# Reshaping a nanobody against a DUF721 domain-containing protein

The target is a DUF721 domain-containing protein from Thermodesulfobacteriota, possibly just one domain of it: MRQWKKIQEVLRAVIDISSAISTVMSRLKKLSDGHYVELLTFKKDRSIRIVKISDGELLVVESGYARERLQVAPDKLKTTLKKLIKKEFPRSNKLHLNFGEQPDS

The starting binder is a nanobody, numbered sequentially along its chain: QVQLQESGGGLVQAGGSLRLSCAGSGRLSDFYSVAWFRQAPGKEREFVSSIWKKDDFTVYRDSVKGRFTIARDNAANAVYLQMNSLKPEDTAVYYCAARETPFSYSYWGQGTQVTVSS

Predicted complex (target, then binder):
């Protein structure tokens, strides 16, 4: 059997917070519709998830000190992320980076 | 279960116009958004335009901005895509889709063919 097991994985990396915005912007270019890229604190108690609904439609899910869903145009994403990272990750030096398929429910 | 049906496709010469309509068995204004996608032979399906429930916010693919206009008519329970200044590269099957959940398009129509001849 040439196909071993299909590795179902959430690709995880730990990144420096200084690289967070550029990394997210780069990953979104490759991301399929209905998928997300997500930043989490090292303890994973706070997160910012960017869901790509379509090439023109992003939903940002803030889960931490605030719990909000934000409709964000792609050209406004960088500014939005700067604000949210400062708000939600004020003492973080490193973040977990995840991505995967967004659950429907 | 919502069903979506597109109409208004056809053959048109470059520079011409068409208006696509999307009708639904359920109330289209209740979805997070209603959108048009298109797929040309041998290509991946691509986003064209959407209209969102919140504030009737509209989104357009860059290549159609200024040429295409999306609109919702709640009395007719329909969403329209007015396509002006059509180009051969707009040739595709156009699909209506509706986003019932916040994150993805869950209802899709069968598609309507748009062919733009030079």
């Amino acid at each position: 059997m040439r196909q071993w097991k299909k590795i179902q994985e959430v690709l995880r990396a730990v990144i420096d917070i200084s690289s967070a915005i550029s990394t997210v912007m780069s990953r979104l270019k490759k991301l399929s519709d209905g998928h997300y890229v997500e930043l989490l604190t090292f303890k994973k108690d706070r997160s910012i998830r960017i869901v790509k609904i379509s090439d023109g439609e992003l939903l940002v899910v803030e889960s931490g000190y605030a719990r909000e869903r934000l409709q964000v145009a792609p050209d406004k994403l960088k500014t939005t992320l700067k604000k949210l990272i400062k708000k939600e990750f004020p003492r973080s030096n490193k973040l977990h980076l995840n991505f995967g398929e967004q659950p429907d429910s | 279960q919502v069903q979506l049906q597109e109409s208004g496709g056809g053959l048109v010469q470059a520079g011409g116009s068409l208006r696509l309509s999307c009708a639904g068995s359920g109330r289209l204004s209740d979805f997070y958004s209603v959108a048009w996608f298109r797929q040309a032979p041998g290509k991946e399906r691509e986003f064209v335009s959407s209209i969102w429930k919140k504030d009737d916010f509209t989104v357009y693919r860059d290549s159609v901005k200024g040429r295409f206009t999306i609109a919702r008519d709640n009395a007719a329970n329909a969403v329209y895509l007015q396509m002006n200044s059509l180009k051969p590269e707009d040739t595709a099957v156009y699909y209506c889709a509706a986003r019932e959940t916040p994150f993805s398009y869950s209802y899709w129509g069968q598609g309507t063919q748009v062919t733009v001849s030079s």

Every structure and binding effect described here comes from computation, and none has been measured.

## CDR3 and CDR1 around target Ile53 and Glu57

Is Pro102Ala+Tyr105Ile, in the binder's CDR3 loop, a gain-of-affinity pair of substitutions? No, predicted affinity falls sharply relative to the starting design, our first baseline. Binder Pro102 normally rests against target Arg69, while binder Tyr105 lies on target Ile53 and Glu57 and hydrogen-bonds to the latter. The mutant has no reliable docked position, and because both residues change together, we cannot divide the blame.

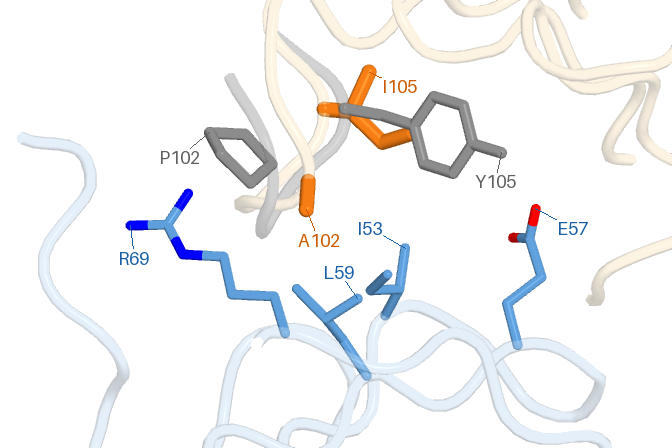
Pro102Ala+Tyr105Ile laid onto the baseline pose, with old side chains in gray, new ones in orange, and target Ile53, Glu57, Leu59 and Arg69 in blue. Only one of the repeated predictions is pictured each time, with dashes for its possible hydrogen bonds; the description keeps to bonds found in a majority of the models.

Is the Tyr105Phe mutant worse at binding than the baseline? No, they are predicted to be comparable. Without its hydroxyl, the ring loses target Glu57 but stays against target Ile53. Binder Trp52 also gives up its hydrogen bond to Glu57, and binder Phe47 loses some packing. In exchange, binder Ser33 bonds to Glu57 and Trp52 reaches target Val72 and Ala73. The hydroxyl seems dispensable here, perhaps because neighbours compensate. With nothing gained, we keep tyrosine.

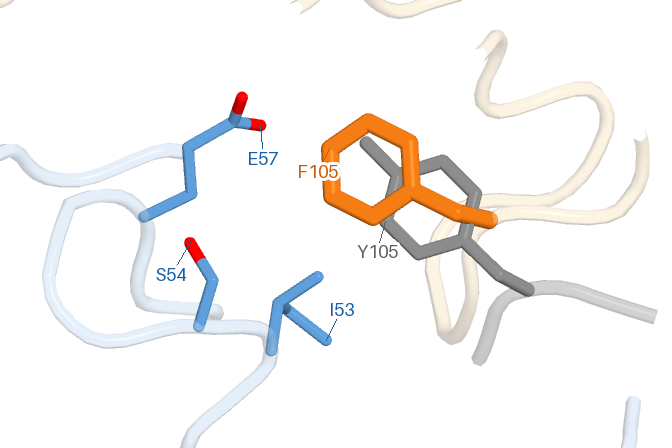
Tyr105Phe beside target Ile53, Ser54 and Glu57.

How would you characterise the impact of Ser33Glu, in CDR1, on the bound state? The modelled complex is strongly destabilised. Binder Ser33 only grazes target Glu57, so you might take it for a free position, yet the mutant cannot be placed with confidence. A likely reason is that glutamate brings a longer, negatively charged side chain up to a target carboxylate already surrounded by binder residues.

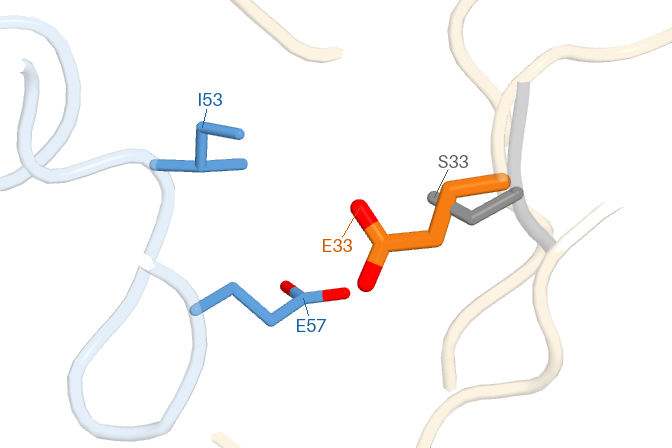
Ser33Glu laid onto the baseline pose, near target Ile53 and Glu57.

Does Pro102Ala+Tyr105Ser render the binder less effective? Yes, it is predicted to be far less effective, and no dependable complex emerges. Serine has a hydroxyl, as tyrosine does, but is probably too short to reach target Glu57 or cover target Ile53. The proline that meets target Arg69 is missing again too, so the loss may arise at either position.

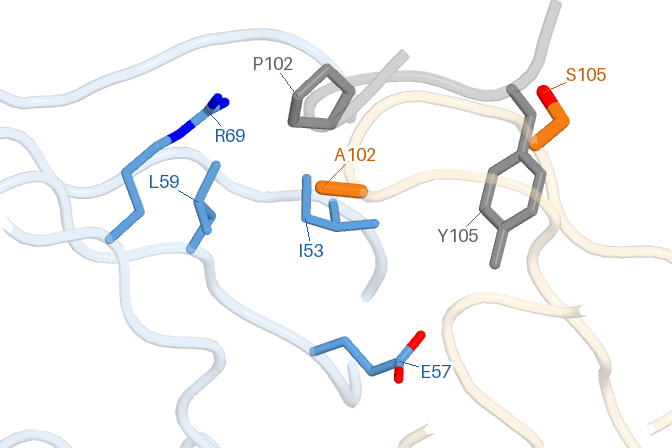
Pro102Ala+Tyr105Ser with target Ile53, Glu57, Leu59 and Arg69.

Is Tyr105Pro, on its own, a gain-of-affinity substitution? No, it greatly reduces predicted affinity and leaves the binding geometry uncertain. Proline removes the ring that lies on target Ile53 and the hydroxyl that bonds to target Glu57, and it also constrains the backbone. Recall that phenylalanine is tolerated here. Together, these mutants suggest that binder position 105 needs an aromatic ring, although proline may also distort the loop.

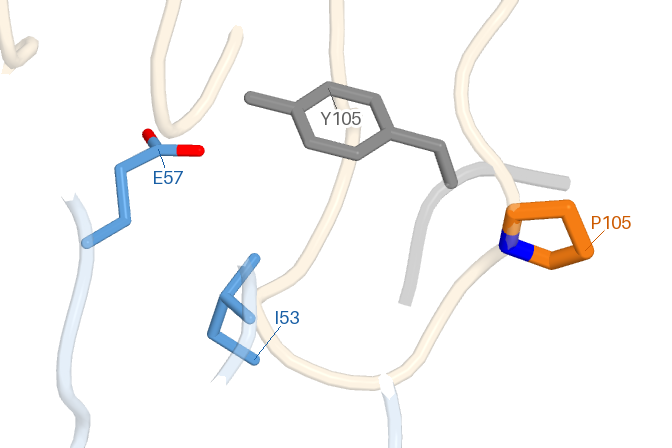
Tyr105Pro next to target Ile53 and Glu57.

## CDR3 at the target's C-terminal tail, and CDR2 near target Gln71

Is the CDR3 mutant Phe103Ile worse at binding than the baseline, which is still our starting design? No, it is predicted to bind better. Phenylalanine touches target Val51, Leu59 and Gln102. Isoleucine gives up Leu59, adds target Gly34 and Asp104, and hydrogen-bonds to that aspartate through its backbone.

Binder Thr101 now bonds to target Asp104 as well, so the smaller side chain may let the loop settle against the target's tail. Farther away, binder Lys65 forms a salt bridge with target Asp75. There are apparent costs, since binder Asp62 approaches that same negative charge and binder Pro102 leaves target Arg69. Phe103Ile becomes the baseline.

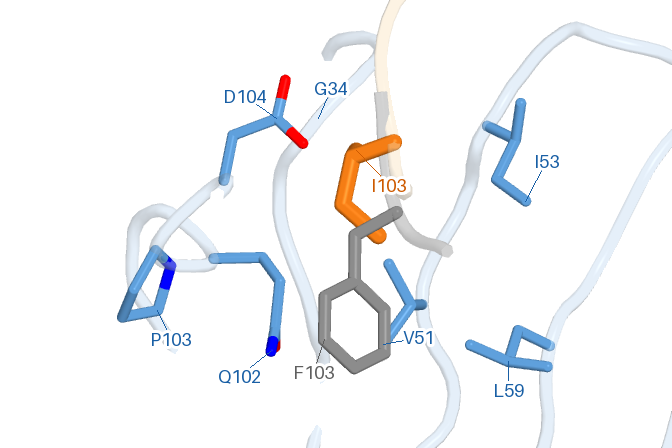
Phe103Ile among target Gly34, Val51, Leu59, Gln102 and Asp104.

What do you expect Ser33Glu+Ser104Val to do to the bound state? It is predicted to destabilise it severely, with no trustworthy pose remaining. In the baseline, binder Ser104 hydrogen-bonds to target Asp104 through both backbone and side chain, and valine cannot supply the side-chain bond. But Ser33Glu is damaging by itself in the starting design, so we learn little about the valine.

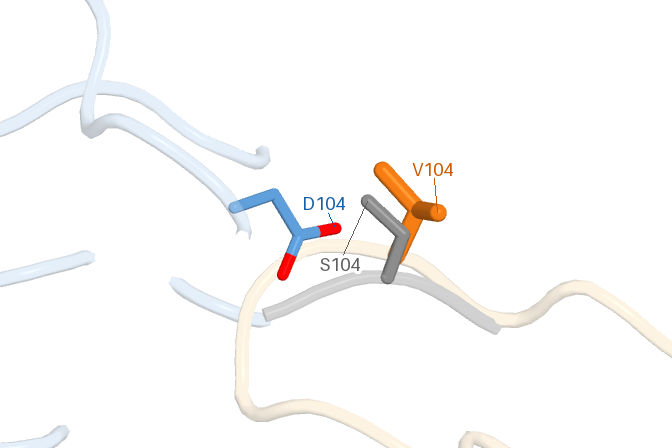
Ser104Val laid onto the baseline pose, beside target Asp104.

Does Asp55Arg+Ile103Phe make the binder less effective? No, it is computed to be about equally effective. Binder position 55, in CDR2, has no lasting contact with the target as either residue. The restored phenylalanine returns to target Val51, Leu59 and Gln102, and binder Ser104 loses its backbone bond to target Asp104. You might expect reversing Phe103Ile to cost something, and the contacts do not explain why this pair breaks even. The baseline keeps Asp55 and Ile103.

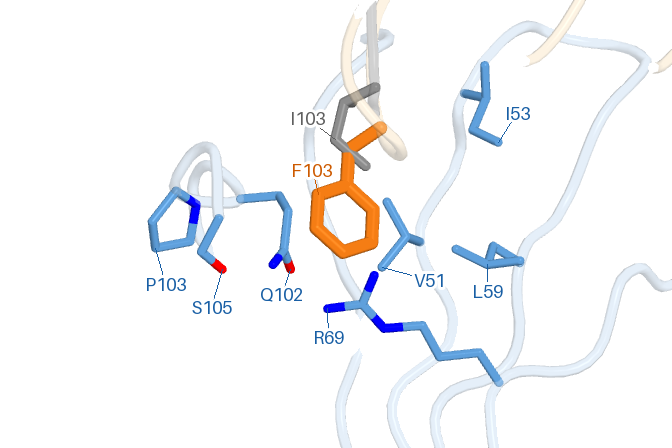
Ile103Phe with target Val51, Ile53, Leu59 and Gln102.

Do we gain affinity with Trp52Phe+Tyr105Phe? No, predicted affinity drops steeply, and the binder has no well-defined placement. Binder Trp52, in CDR2, lies against target Ile53, Glu57 and Gln71, and both it and binder Tyr105 donate hydrogen bonds to Glu57. Phenylalanine keeps each position aromatic but has no side-chain donor. Withdrawing these partners together may leave the carboxylate poorly satisfied, though neither substitution is tested alone on this baseline.

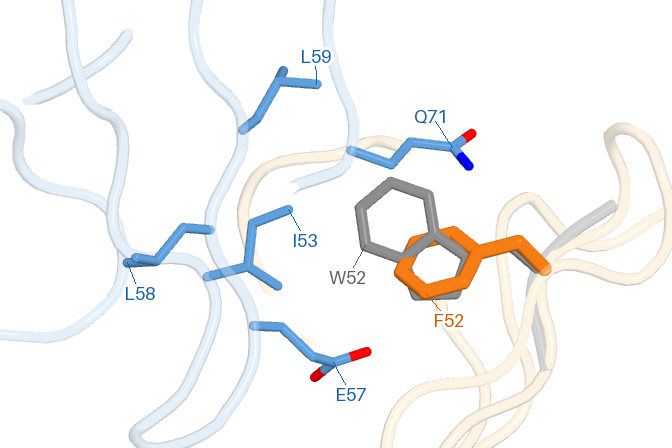
Trp52Phe laid onto the baseline pose, near target Ile53, Glu57 and Gln71.

Does the CDR3 mutant Thr101Ser+Ser104Asp bind worse than the baseline? Yes, much worse in the prediction, which finds no convincing complex. Binder Thr101 and Ser104 both hydrogen-bond to target Asp104. Serine at 101 retains a hydroxyl, whereas aspartate at 104 replaces a donor with a negative charge facing another negative charge. Repulsion is the natural suspect, but this pairing cannot prove it.

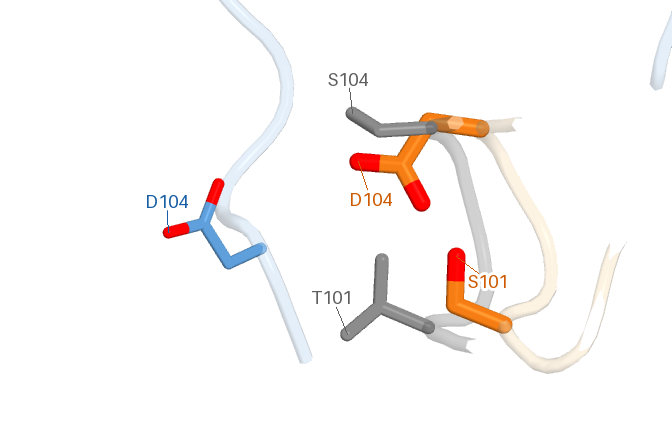
Thr101Ser+Ser104Asp around target Asp104.

How does Phe57Ser+Ile103Met affect the bound state? The modelled complex is destabilised. Binder Phe57, in CDR2, leans on target Gln71, while serine makes no persistent contact. Methionine at 103 retains target Gln102 but loses target Gly34, Val51 and Asp104. Binder Ser104 also loses its bonds to that aspartate, and binder Trp52 no longer packs against target Glu57. A new contact between binder Val59 and target Ala73 apparently cannot make up for the thinning under both loops.

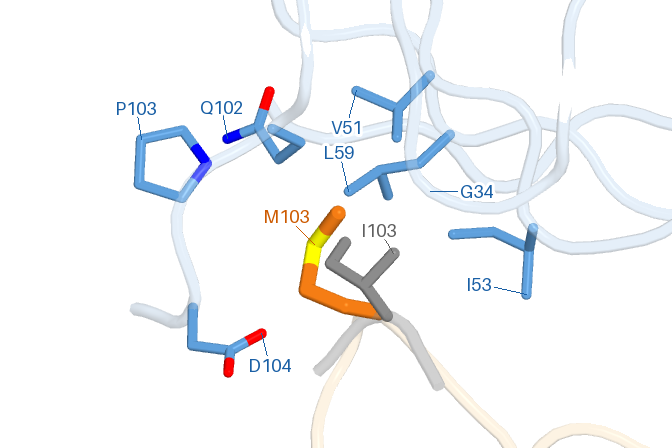
Ile103Met among target Gly34, Val51, Gln102 and Asp104.

Does Trp52Asn+Ser104Arg render the binder less effective? No, it is predicted to be more effective. Asparagine gives up tryptophan's packing and its bond to target Glu57, and hydrogen-bonds to target Gln71 instead. Binder Arg99 meanwhile gains a salt bridge with Glu57, so that carboxylate has a new partner.

At binder position 104, serine reaches only target Asp104. Arginine forms salt bridges with target Glu101 and Asp104 and hydrogen-bonds to the backbone of target Gly34 and Gln102, although binder Ile103 lets go of the aspartate. A long, positive side chain plausibly suits this acidic tail, but the gain belongs to the pair. Both substitutions join Ile103 in the baseline.

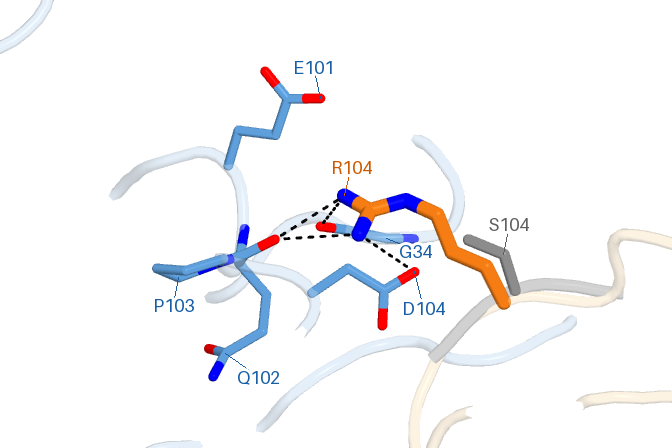
Ser104Arg with target Gly34, Glu101, Gln102 and Asp104.

Is Arg104Val+Tyr105Phe a gain-of-affinity combination? No, it reduces predicted affinity drastically, and the docking becomes unreliable. Valine can reproduce neither arginine's salt bridges nor its bonds to the target backbone, while phenylalanine cannot hydrogen-bond to target Glu57. Since the starting design tolerates Tyr105Phe, losing arginine is the likelier cause, though the hydroxyl may matter more now that binder Trp52 is gone.

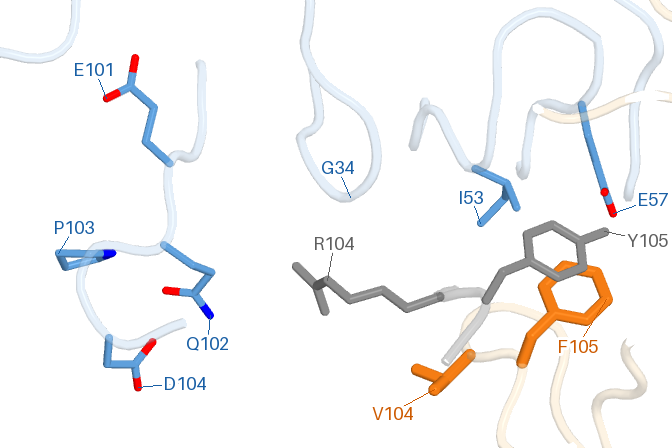
Arg104Val+Tyr105Phe near target Gly34, Ile53, Glu57, Glu101 and Asp104.

Is the Asn52Gly+Arg104Asp mutant a poorer binder than the baseline? Yes, it is expected to be far poorer, and it has no credible bound arrangement. Glycine removes the side chain that bonds to target Gln71, and aspartate reverses the charge facing target Glu101 and Asp104. As with Thr101Ser+Ser104Asp, an acid at binder position 104 accompanies a large loss, which supports repulsion without isolating it.

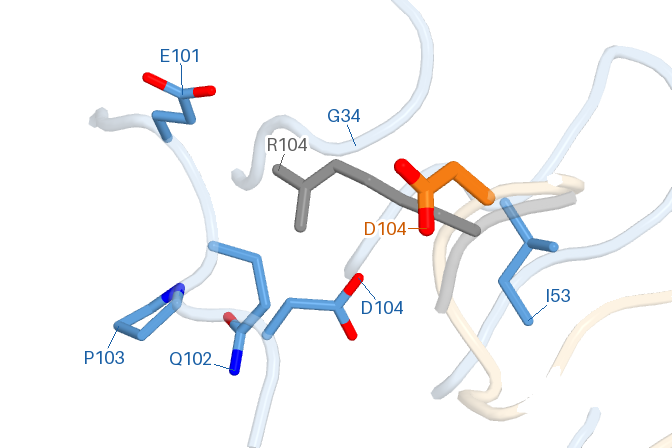
Arg104Asp laid onto the baseline pose, facing target Gly34, Glu101, Gln102 and Asp104.

How would you describe the effect of Ile103Asp on the bound state? It is heavily destabilised in the computation, to the point that we have no contacts to trust. Binder Ile103 sits against target Val51 and Gln102. Aspartate would have to shed water to lie on the nonpolar valine, and it would also be close to the acidic tail. Either penalty could account for the result.

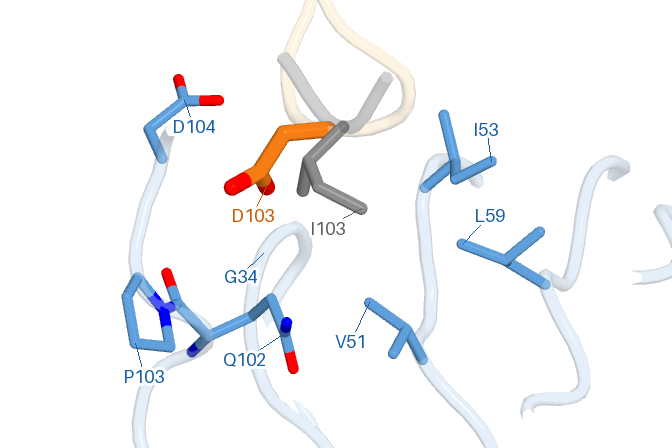
Ile103Asp laid onto the baseline pose, among target Val51, Leu59, Gln102 and Asp104.

Does the opposite charge, Ile103Arg, leave the binder less effective? Yes, it is predicted to be far less effective. The new contacts look attractive: binder Arg103 forms salt bridges with target Glu101 and Asp104 and bonds to the backbone of target Gln102. But contact with target Val51 disappears, and binder Arg104 loses its bonds to the target backbone and its packing on target Asp104. The arginines seem to compete for one site while leaving the nonpolar patch uncovered.

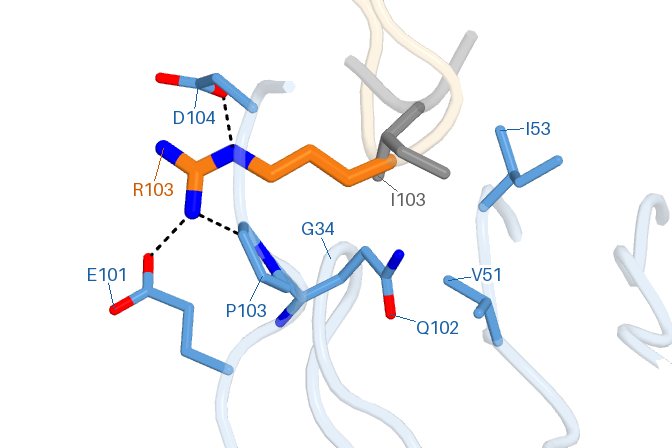
Ile103Arg with target Gly34, Val51, Glu101, Gln102 and Asp104.

Does Thr101Pro+Arg104Ser raise affinity? No, it lowers predicted affinity. Proline still touches target Asp104 but lacks threonine's hydrogen bond to it. Serine recovers its earlier bonds to that aspartate, as does the backbone of binder Ile103, while arginine's salt bridges and its reach to target Gly34 and Gln102 are lost. This partial replacement may explain why the decline is milder than in mutants carrying valine or aspartate at 104. The baseline stands.

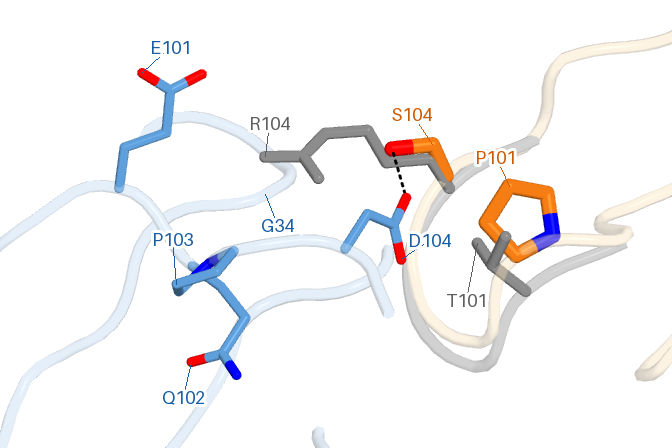
Thr101Pro+Arg104Ser beside target Gly34, Glu101, Gln102 and Asp104.

Is the Val59Tyr+Ile103Phe mutant worse at binding than the baseline? No, its predicted binding is better. Binder Val59, in CDR2, only brushes target Gly56 and Gln71, whereas tyrosine lies against Gln71 and hydrogen-bonds to its backbone. Phenylalanine at 103 keeps target Gln102 and exchanges target Val51 for target Leu59, Asp104 and Ser105. Binder Tyr105 regains target Ile53, while binder Arg104 loses its salt bridge to target Glu101 and its packing on target Asp104.

It is tempting to credit the new tyrosine, since phenylalanine shows no advantage earlier. But the ring now has different neighbours, and neither substitution is tested alone here. We carry both forward.

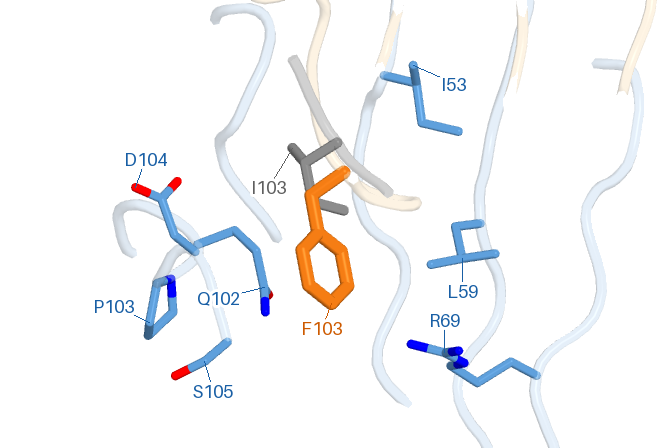
Ile103Phe among target Leu59, Gln102, Asp104 and Ser105.

## The interface as a whole

The best design overall is Trp52Asn+Val59Tyr+Ser104Arg, with position 103 back at its original phenylalanine: QVQLQESGGGLVQAGGSLRLSCAGSGRLSDFYSVAWFRQAPGKEREFVSSINKKDDFTYYRDSVKGRFTIARDNAANAVYLQMNSLKPEDTAVYYCAARETPFRYSYWGQGTQVTVSS

It is predicted to bind far better than the starting design, and its interface is modelled with confidence.

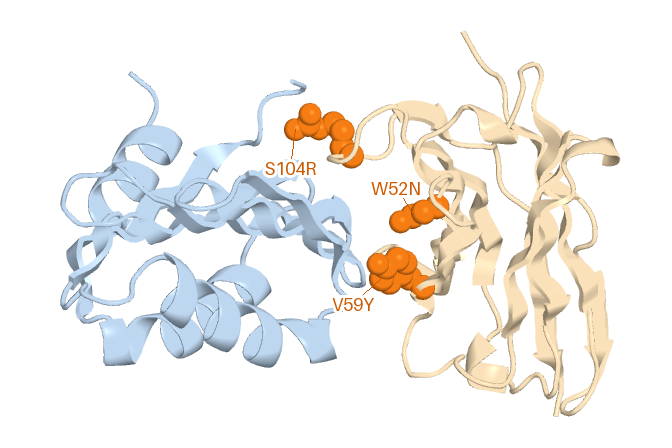
The whole final complex, with the target in pale blue, the binder in pale orange, and the side chains of Trp52Asn+Val59Tyr+Ser104Arg as orange spheres.

So what does this target want from a binder? Around target Ile53 and Glu57, the predictions favor an aromatic ring at binder position 105 and polar partners for the carboxylate, supplied here by binder Ser50, Arg99 and Tyr105. Alongside them, the binder's framework residues Phe37 and Phe47 cover target Ser54, and binder Arg61 pairs with target Asp55, though no mutant tests these framework positions.

At target Gln71, the favored design offers hydrogen bonds from binder Asn52, Tyr59 and Arg99. Toward the tail, the predictions favor a division of labor. A hydrophobic residue at binder position 103, isoleucine or phenylalanine depending on its neighbours, covers target Val51 or Leu59, while arginine at binder position 104 engages target Asp104 and the nearby backbone. Remember that Asn52, Tyr59 and Arg104 each enter the binder as half of a pair, so their individual worth is inferred.

The predictions disfavor acids at binder positions 33 and 103, and probably at 104. They also argue against a competing arginine at 103, against removing the ring at 105, and against stripping target Glu57 of hydrogen-bond partners without replacing them.